# Nanobody design against a DUF2526 domain-containing protein

Target, a DUF2526 domain-containing protein: MSHLEEVVTRVDAAIKESVIAHMNELLVELSNDPELSREDRYTQQQRLRNTIAHHGRHHQEEVEARREQLTKNGTIL

Starting nanobody (both chains are numbered sequentially): QVQLQESGGGLVQAGGSLKLSCTASGLSGILEYMGWFRQIARKKREFVASIFIYNNVTNYLDSVKGRFIISRDDAKNTLYLQMNSLKPEDTAVYYCAAFVLSPDGDGYHWSVYWGQGTQVTVSS

The predicted pose of the binder on its target:
């Protein structure tokens, strides 16, 4: 198995696991990986970054939706 | 030169609070997000919290969620970590990290920049 194939497997597993801490830690690890090409390193880090960003955005969207729901159901308009 | 400088560490009793600060300078790419990592001796650095610059969305390590609050002051270019209800297992060197996207030819590359760390010690 090539180094790129090993890294892709690890990134796939980290995304499927969906643990924020582990995805950030892998992104950091890839920044120091001397065996990946610039393009491959960027590609795999972007997969992690986008998953991390969407995880946080889903949380933010849930907070905004709850606030909106409380406004509709409460006395504050 | 990119420089990150942490401060605010120290010794505190369990249940106490500390507020860490990190001032960033010399960043030349697109600062995507900043965060805090911690390291217990001989272990790899553990993610603690992050905040995305463009929308202030935060993420936390599960074991600190509800106790730690990451924030930043855009005007002062400063990142904070408010640590409440501290436990002995929170004892570590805390590092500020900046995740920067820089042009590299016709593409981009990621750089992760680190401060020198600040010691937090929580006594039981």
């Amino acid at each position: 198995m090539s180094h790129l194939e090993e890294v892709v497997t690890r990134v796939d597993a980290a995304i499927k696991e969906s643990v924020i801490a582990h995805m950030n830690e892998l992104l950091v690890e890839l920044s120091n990986d001397p065996e990946l090409s610039r393009e491959d390193r960027y590609t795999q880090q972007q997969r992690l970054r986008n998953t991390i960003a969407h995880h946080g955005r889903h949380h933010q969207e849930e907070v905004e939706a709850r606030r909106e729901q409380l406004t509709k159901n409460g006395t504050i308009l | 030169q990119v420089q990150l400088q942490e401060s605010g560490g120290g010794l505190v009793q369990a249940g106490g609070s500390l507020k860490l600060s990190c001032t960033a300078s010399g960043l030349s790419g697109i600062l995507e997000y900043m965060g805090w990592f911690r390291q217990i001796a001989r272990k790899k650095r553990e993610f603690v919290a992050s905040i995305f610059i463009y929308n202030n969305v935060t993420n936390y390590l599960d074991s600190v969620k509800g106790r730690f609050i990451i924030s930043r002051d855009d005007a002062k270019n400063t990142l904070y970590l408010q640590m409440n209800s501290l436990k002995p297992e929170d004892t570590a060197v805390y590092y500020c990290a900046a995740f920067v996207l820089s042009p590299d030819g016709d593409g981009y590359h990621w750089s992760v920049y680190w401060g020198q760390g600040t010691q937090v010690t929580v006594s039981s």

All structures and binding effects described here were predicted by computation, and none was measured in a laboratory.

## 1. V57, N59 and W110

Swapping V57->G, N59->F and W110->Q was predicted to destabilize the complex severely. In the starting nanobody, CDR2's V57 and N59 rested on target G56 and I20, while CDR3's W110 covered target Y42, Q45, Q46 and R49 and hydrogen-bonded to Q46. The variant had no reliable pose, so lost nonpolar surface was only a possible cause.

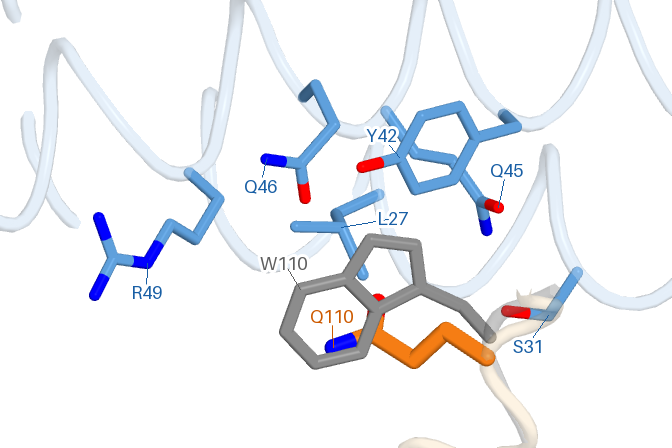
W110->Q laid onto the earlier pose near target Y42, Q45, Q46 and R49, with the old side chain gray, the new one orange and the target blue. Dashes in these pictures mark polar contacts in a single prediction; the text goes by what most predictions agree on, which may be fewer bonds.

## 2. F99, L101 and D104

The CDR3 swaps F99->T, L101->W and D104->E also brought a large predicted destabilization. F99 had covered target L27 and V28, L101 had met target Y42, and D104 had formed a salt bridge with target R38. The new binding geometry was uncertain, but small, polar threonine may have served that hydrophobic pair poorly.

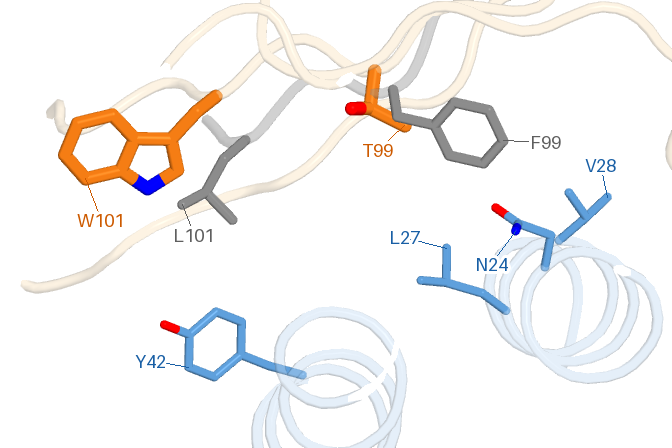
F99->T and L101->W laid onto the earlier pose near target L27, V28 and Y42.

## 3. F52, Y54 and V57

With F52->N, Y54->F and V57->L in CDR2, the complex was predicted to be far less stable and could not be modelled reliably. The swaps removed the ring lying against target I52 and A53, deleted the hydroxyl available to bond with target R49, and enlarged the side chain facing target G56. Any of these could have contributed.

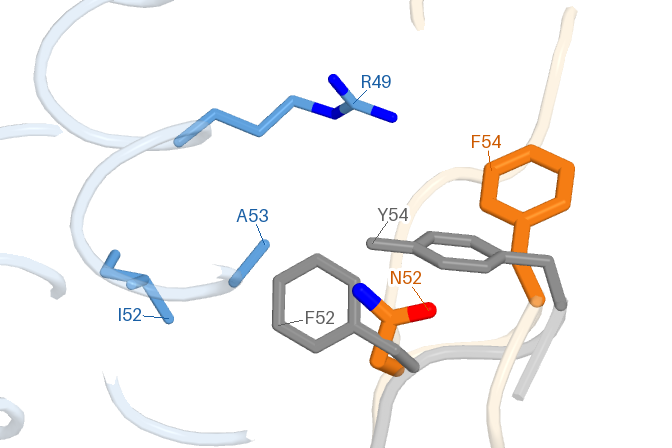
Y54->F and F52->N beside target R49, I52 and A53.

## 4. Y33, G107 and H109

Combining Y33->N, G107->W and H109->F was predicted to destabilize the complex greatly. CDR1's Y33 had hydrogen-bonded to target N24. In CDR3, G107 had lacked a consistent partner and H109 had only grazed target R38 and Y42. The added bulk may have disturbed that loop, but no dependable pose emerged to show it.

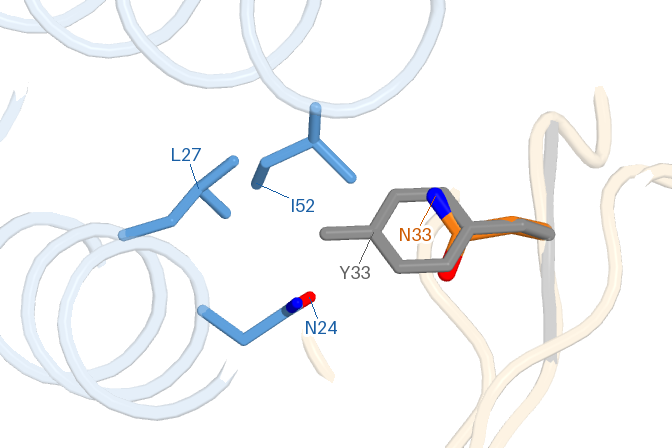
Y33->N laid onto the earlier pose near target N24, L27 and I52.

## 5. Y54, D104 and Y108

Y54->E, D104->W and Y108->E left predicted stability about the same, so the starting design remained the current lead. Position 54 lost its hydrogen bond to target R49, and W104 lay against target R38 without the former salt bridge. E108 kept contact with target Y42 and added a hydrogen bond to it, while nanobody K44 gained a salt bridge with target E29. Gains and losses may have cancelled.

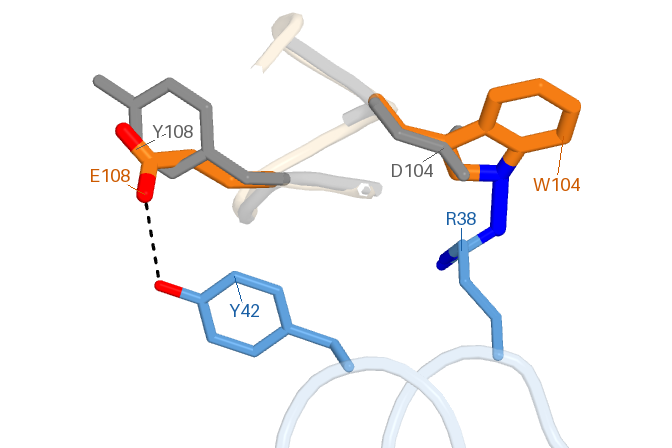
Y108->E and D104->W beside target R38 and Y42.

## 6. Y33, F99 and G107

A large destabilization was predicted for Y33->L, F99->L and G107->A. Leucine could not reproduce Y33's hydrogen bond to target N24, and it offered target L27 and V28 a smaller surface than F99 had. G107 had made no lasting contact. With the variant's placement unresolved, the loss could not be traced to one swap.

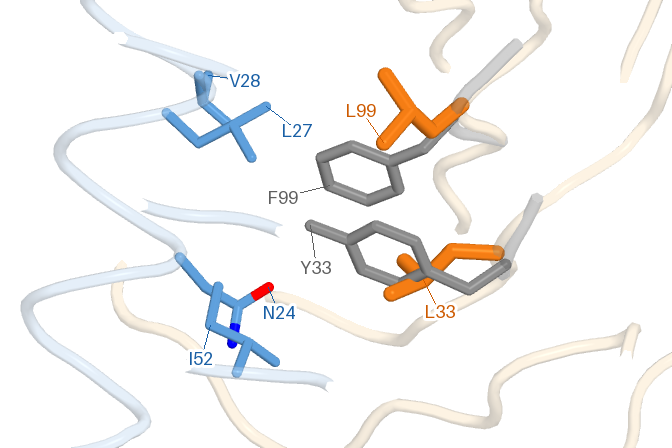
F99->L and Y33->L laid onto the earlier pose near target N24, L27 and V28.

## 7. L101 and Y108

The pair L101->S and Y108->K was predicted to destabilize the complex sharply. Both original CDR3 residues had leaned on target Y42. No trustworthy pose was found, but introducing a small polar residue and a charged one together plausibly left that ring with too little cover.

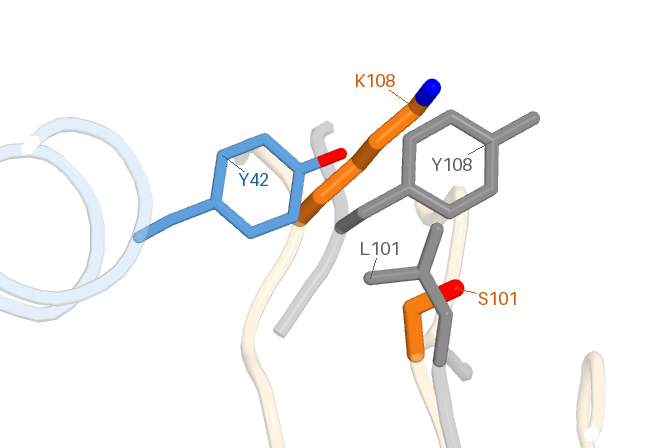
Y108->K and L101->S beside target Y42.

## 8. E32, N55 and G107

E32->D, N55->L and G107->R were predicted to stabilize the complex, and this variant became the current lead. The shorter D32 in CDR1 preserved the salt bridge with target R49. Where N55 and G107 had lacked regular partners, L55 brushed target R49, A53 and R57, and R107 formed a salt bridge with target E39.

Elsewhere, framework F37 gained contact with target N24 and E25, and CDR3's V112 with target S31, while L101 loosened from target Y42. The benefit could not be assigned to a single swap.

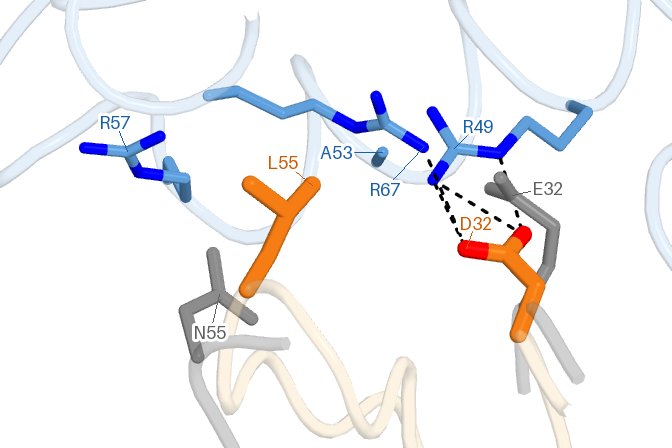
N55->L and E32->D near target R49, A53 and R57, with the old nanobody laid onto the new pose.

## 9. Y108 and W110

Further stabilization was predicted for Y108->P and W110->L, and both were carried forward. Y108 had only skimmed target Y42 in the current lead, whereas P108 sat against it. L110 gave up tryptophan's contacts with target Q46 and R49, including the hydrogen bond, but kept Y42 and Q45 and reached L27. Nanobody F37 lost its contacts with target N24 and E25.

Compact nonpolar side chains apparently suited this surface, and proline may also have stiffened CDR3.

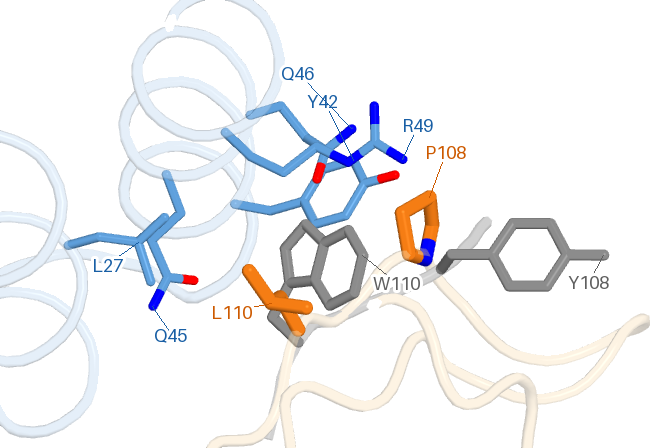
W110->L and Y108->P beside target L27, Y42, Q45, Q46 and R49.

## 10. Y33, N59 and R107

The variant with Y33->Q, N59->T and R107->A was predicted to stabilize the complex again and became the current lead. Q33 barely reached target N24, losing the hydrogen bond, and A107 traded the salt bridge with target E39 for a faint contact with R38. T59 stayed against target I20, and nanobody F37 regained target E25.

Threonine's methyl group may have suited I20, but the contacts did not clearly explain the gain. Both lost polar bonds appeared dispensable here.

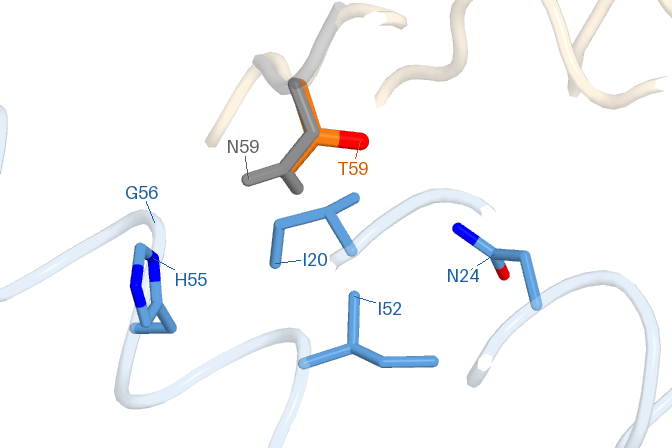
N59->T near target I20, N24 and I52.

## 11. F99, L101 and P108

F99->I, L101->I and P108->V made little difference to predicted stability and were not kept. I99 lost target V28 and only grazed L27. Position 101 stayed marginal near target Y42 and Q46, and V108 lay against Y42 as proline had. Nanobody D104 regained its salt bridge with target R38, and V112 shifted from target S31 to V28, perhaps offsetting the missing ring.

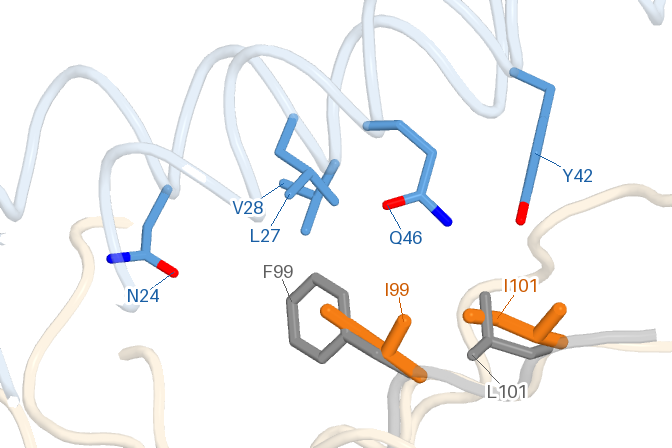
F99->I and L101->I near target L27, V28, Y42 and Q46.

## 12. D32, T58 and V112

Together, D32->Y, T58->D and V112->N were predicted to destabilize the complex heavily, leaving no credible pose. Tyrosine removed the charge that had paired with target R49. Aspartate added a charge where CDR2 had lightly met target Q60, and asparagine made the side chain facing target S31 polar. The lost salt bridge was a plausible but unisolated cause.

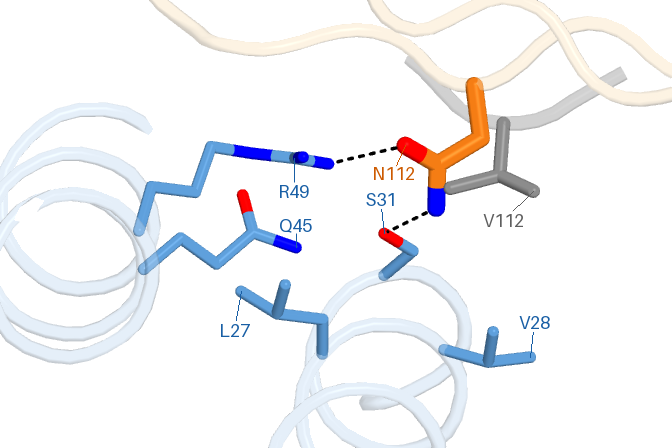
V112->N near target L27, V28 and S31.

## 13. F52 and V112

F52->I and V112->A were predicted to destabilize the complex. Nanobody F52 had spanned target R49, I52 and A53, but isoleucine kept only R49 and A53. A112 hardly reached target S31, which valine had covered. Nanobody V57 and L101 gained contact with target A53 and Y42, respectively, apparently too little to compensate for the smaller side chains.

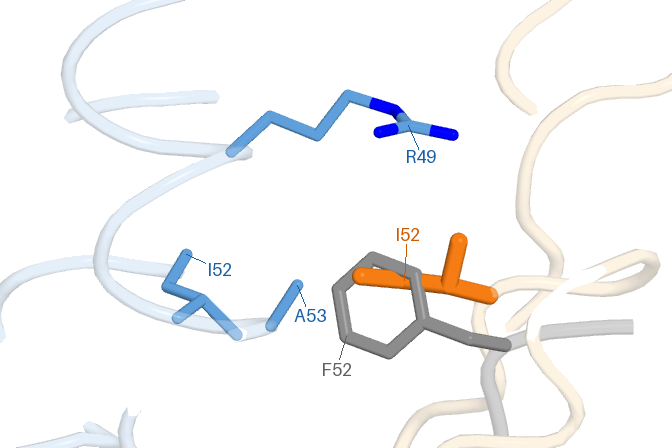
F52->I beside target R49, I52 and A53.

## 14. L55, F99 and L110

Predicted stability fell steeply with L55->F, F99->V and L110->P. L55 had been peripheral, but F99 had covered target L27 and V28, and L110 had rested on target Y42 and Q45. The variant could not be placed reliably. Shrinking both CDR3 side chains probably cost hydrophobic contact, and proline may have distorted the backbone.

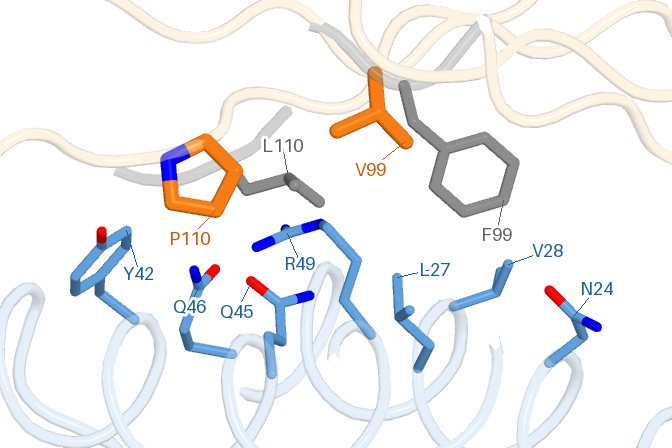
L110->P and F99->V near target L27, V28, Y42 and Q45.

## 15. L55 and V57

The CDR2 swaps L55->G and V57->I were predicted to be roughly neutral, and the current lead stood. G55 exchanged leucine's light contacts with target R49, A53 and R57 for a faint one with Q60. I57 kept target G56 and R57 and extended to Q60. This edge of the interface appeared tolerant.

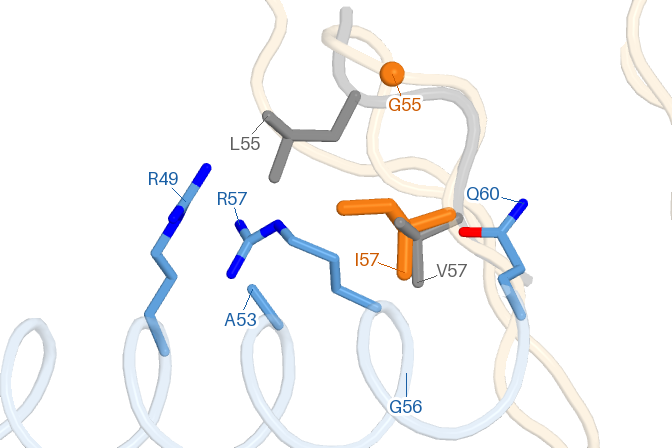
V57->I and L55->G near target A53, G56, R57 and Q60.

## 16. L55, V57 and L101

L55->M, V57->I and L101->T likewise left predicted stability essentially unchanged and were not adopted. M55 settled against target A53, and I57 again added target Q60. T101 grazed target Y42, as leucine had, but no longer Q46. The extra CDR2 contact brought no evident net benefit.

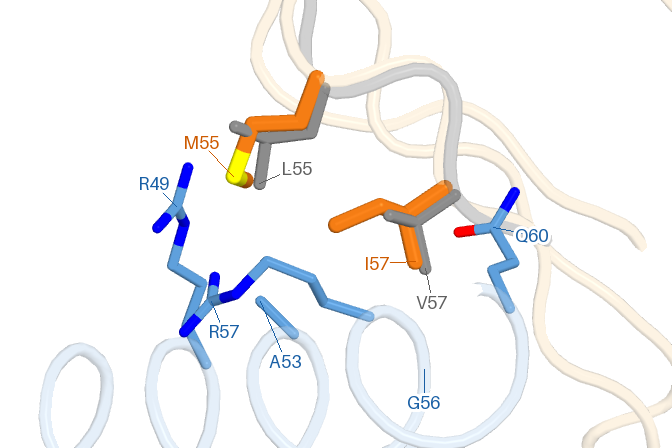
V57->I and L55->M near target A53, G56, R57 and Q60.

## What the target favors

The best design was variant 10, carrying E32->D, Y33->Q, N55->L, N59->T, G107->A, Y108->P and W110->L. Its interface was modelled with confidence, and its complex was predicted to be far more stable than the starting one.

Final nanobody: QVQLQESGGGLVQAGGSLKLSCTASGLSGILDQMGWFRQIARKKREFVASIFIYLNVTTYLDSVKGRFIISRDDAKNTLYLQMNSLKPEDTAVYYCAAFVLSPDGDAPHLSVYWGQGTQVTVSS

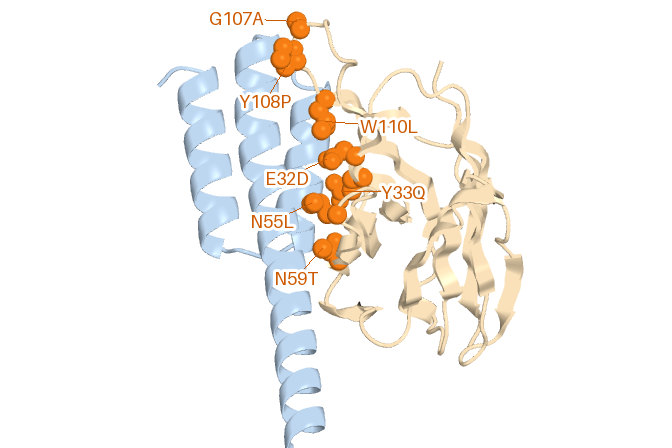
The final complex, with the target pale blue, the nanobody pale orange and side chains that differ from the start as orange spheres.

The predictions favored broad, largely nonpolar coverage of the target's helices. Framework aromatics, never varied, supplied much of it: F47 lay across target I20, A21, N24 and E25, with a backbone hydrogen bond to E25, while F37 and W114 met target V28.

In CDR3, they favored compact nonpolar residues at 108 and 110 against target Y42, valine at 112 against target S31, and phenylalanine at 99 over target L27 and V28, although isoleucine was tolerated there in one combination. Nanobody H109 rested on target R38. In the other loops, the preferred arrangement had an acid at 32 for target R49, an aromatic at 52 for target I52 and A53, valine or isoleucine at 57 for target G56 and R57, and threonine at 59 for target I20. Nanobody positions 55 and 101 were more permissive in the later variants.

With swaps always tested in groups, these preferences remain inferences. The predictions argued against removing the charge at nanobody position 32, shrinking 52 and 112 together, or stripping nonpolar cover from several sites at once, especially around target L27, V28 and Y42.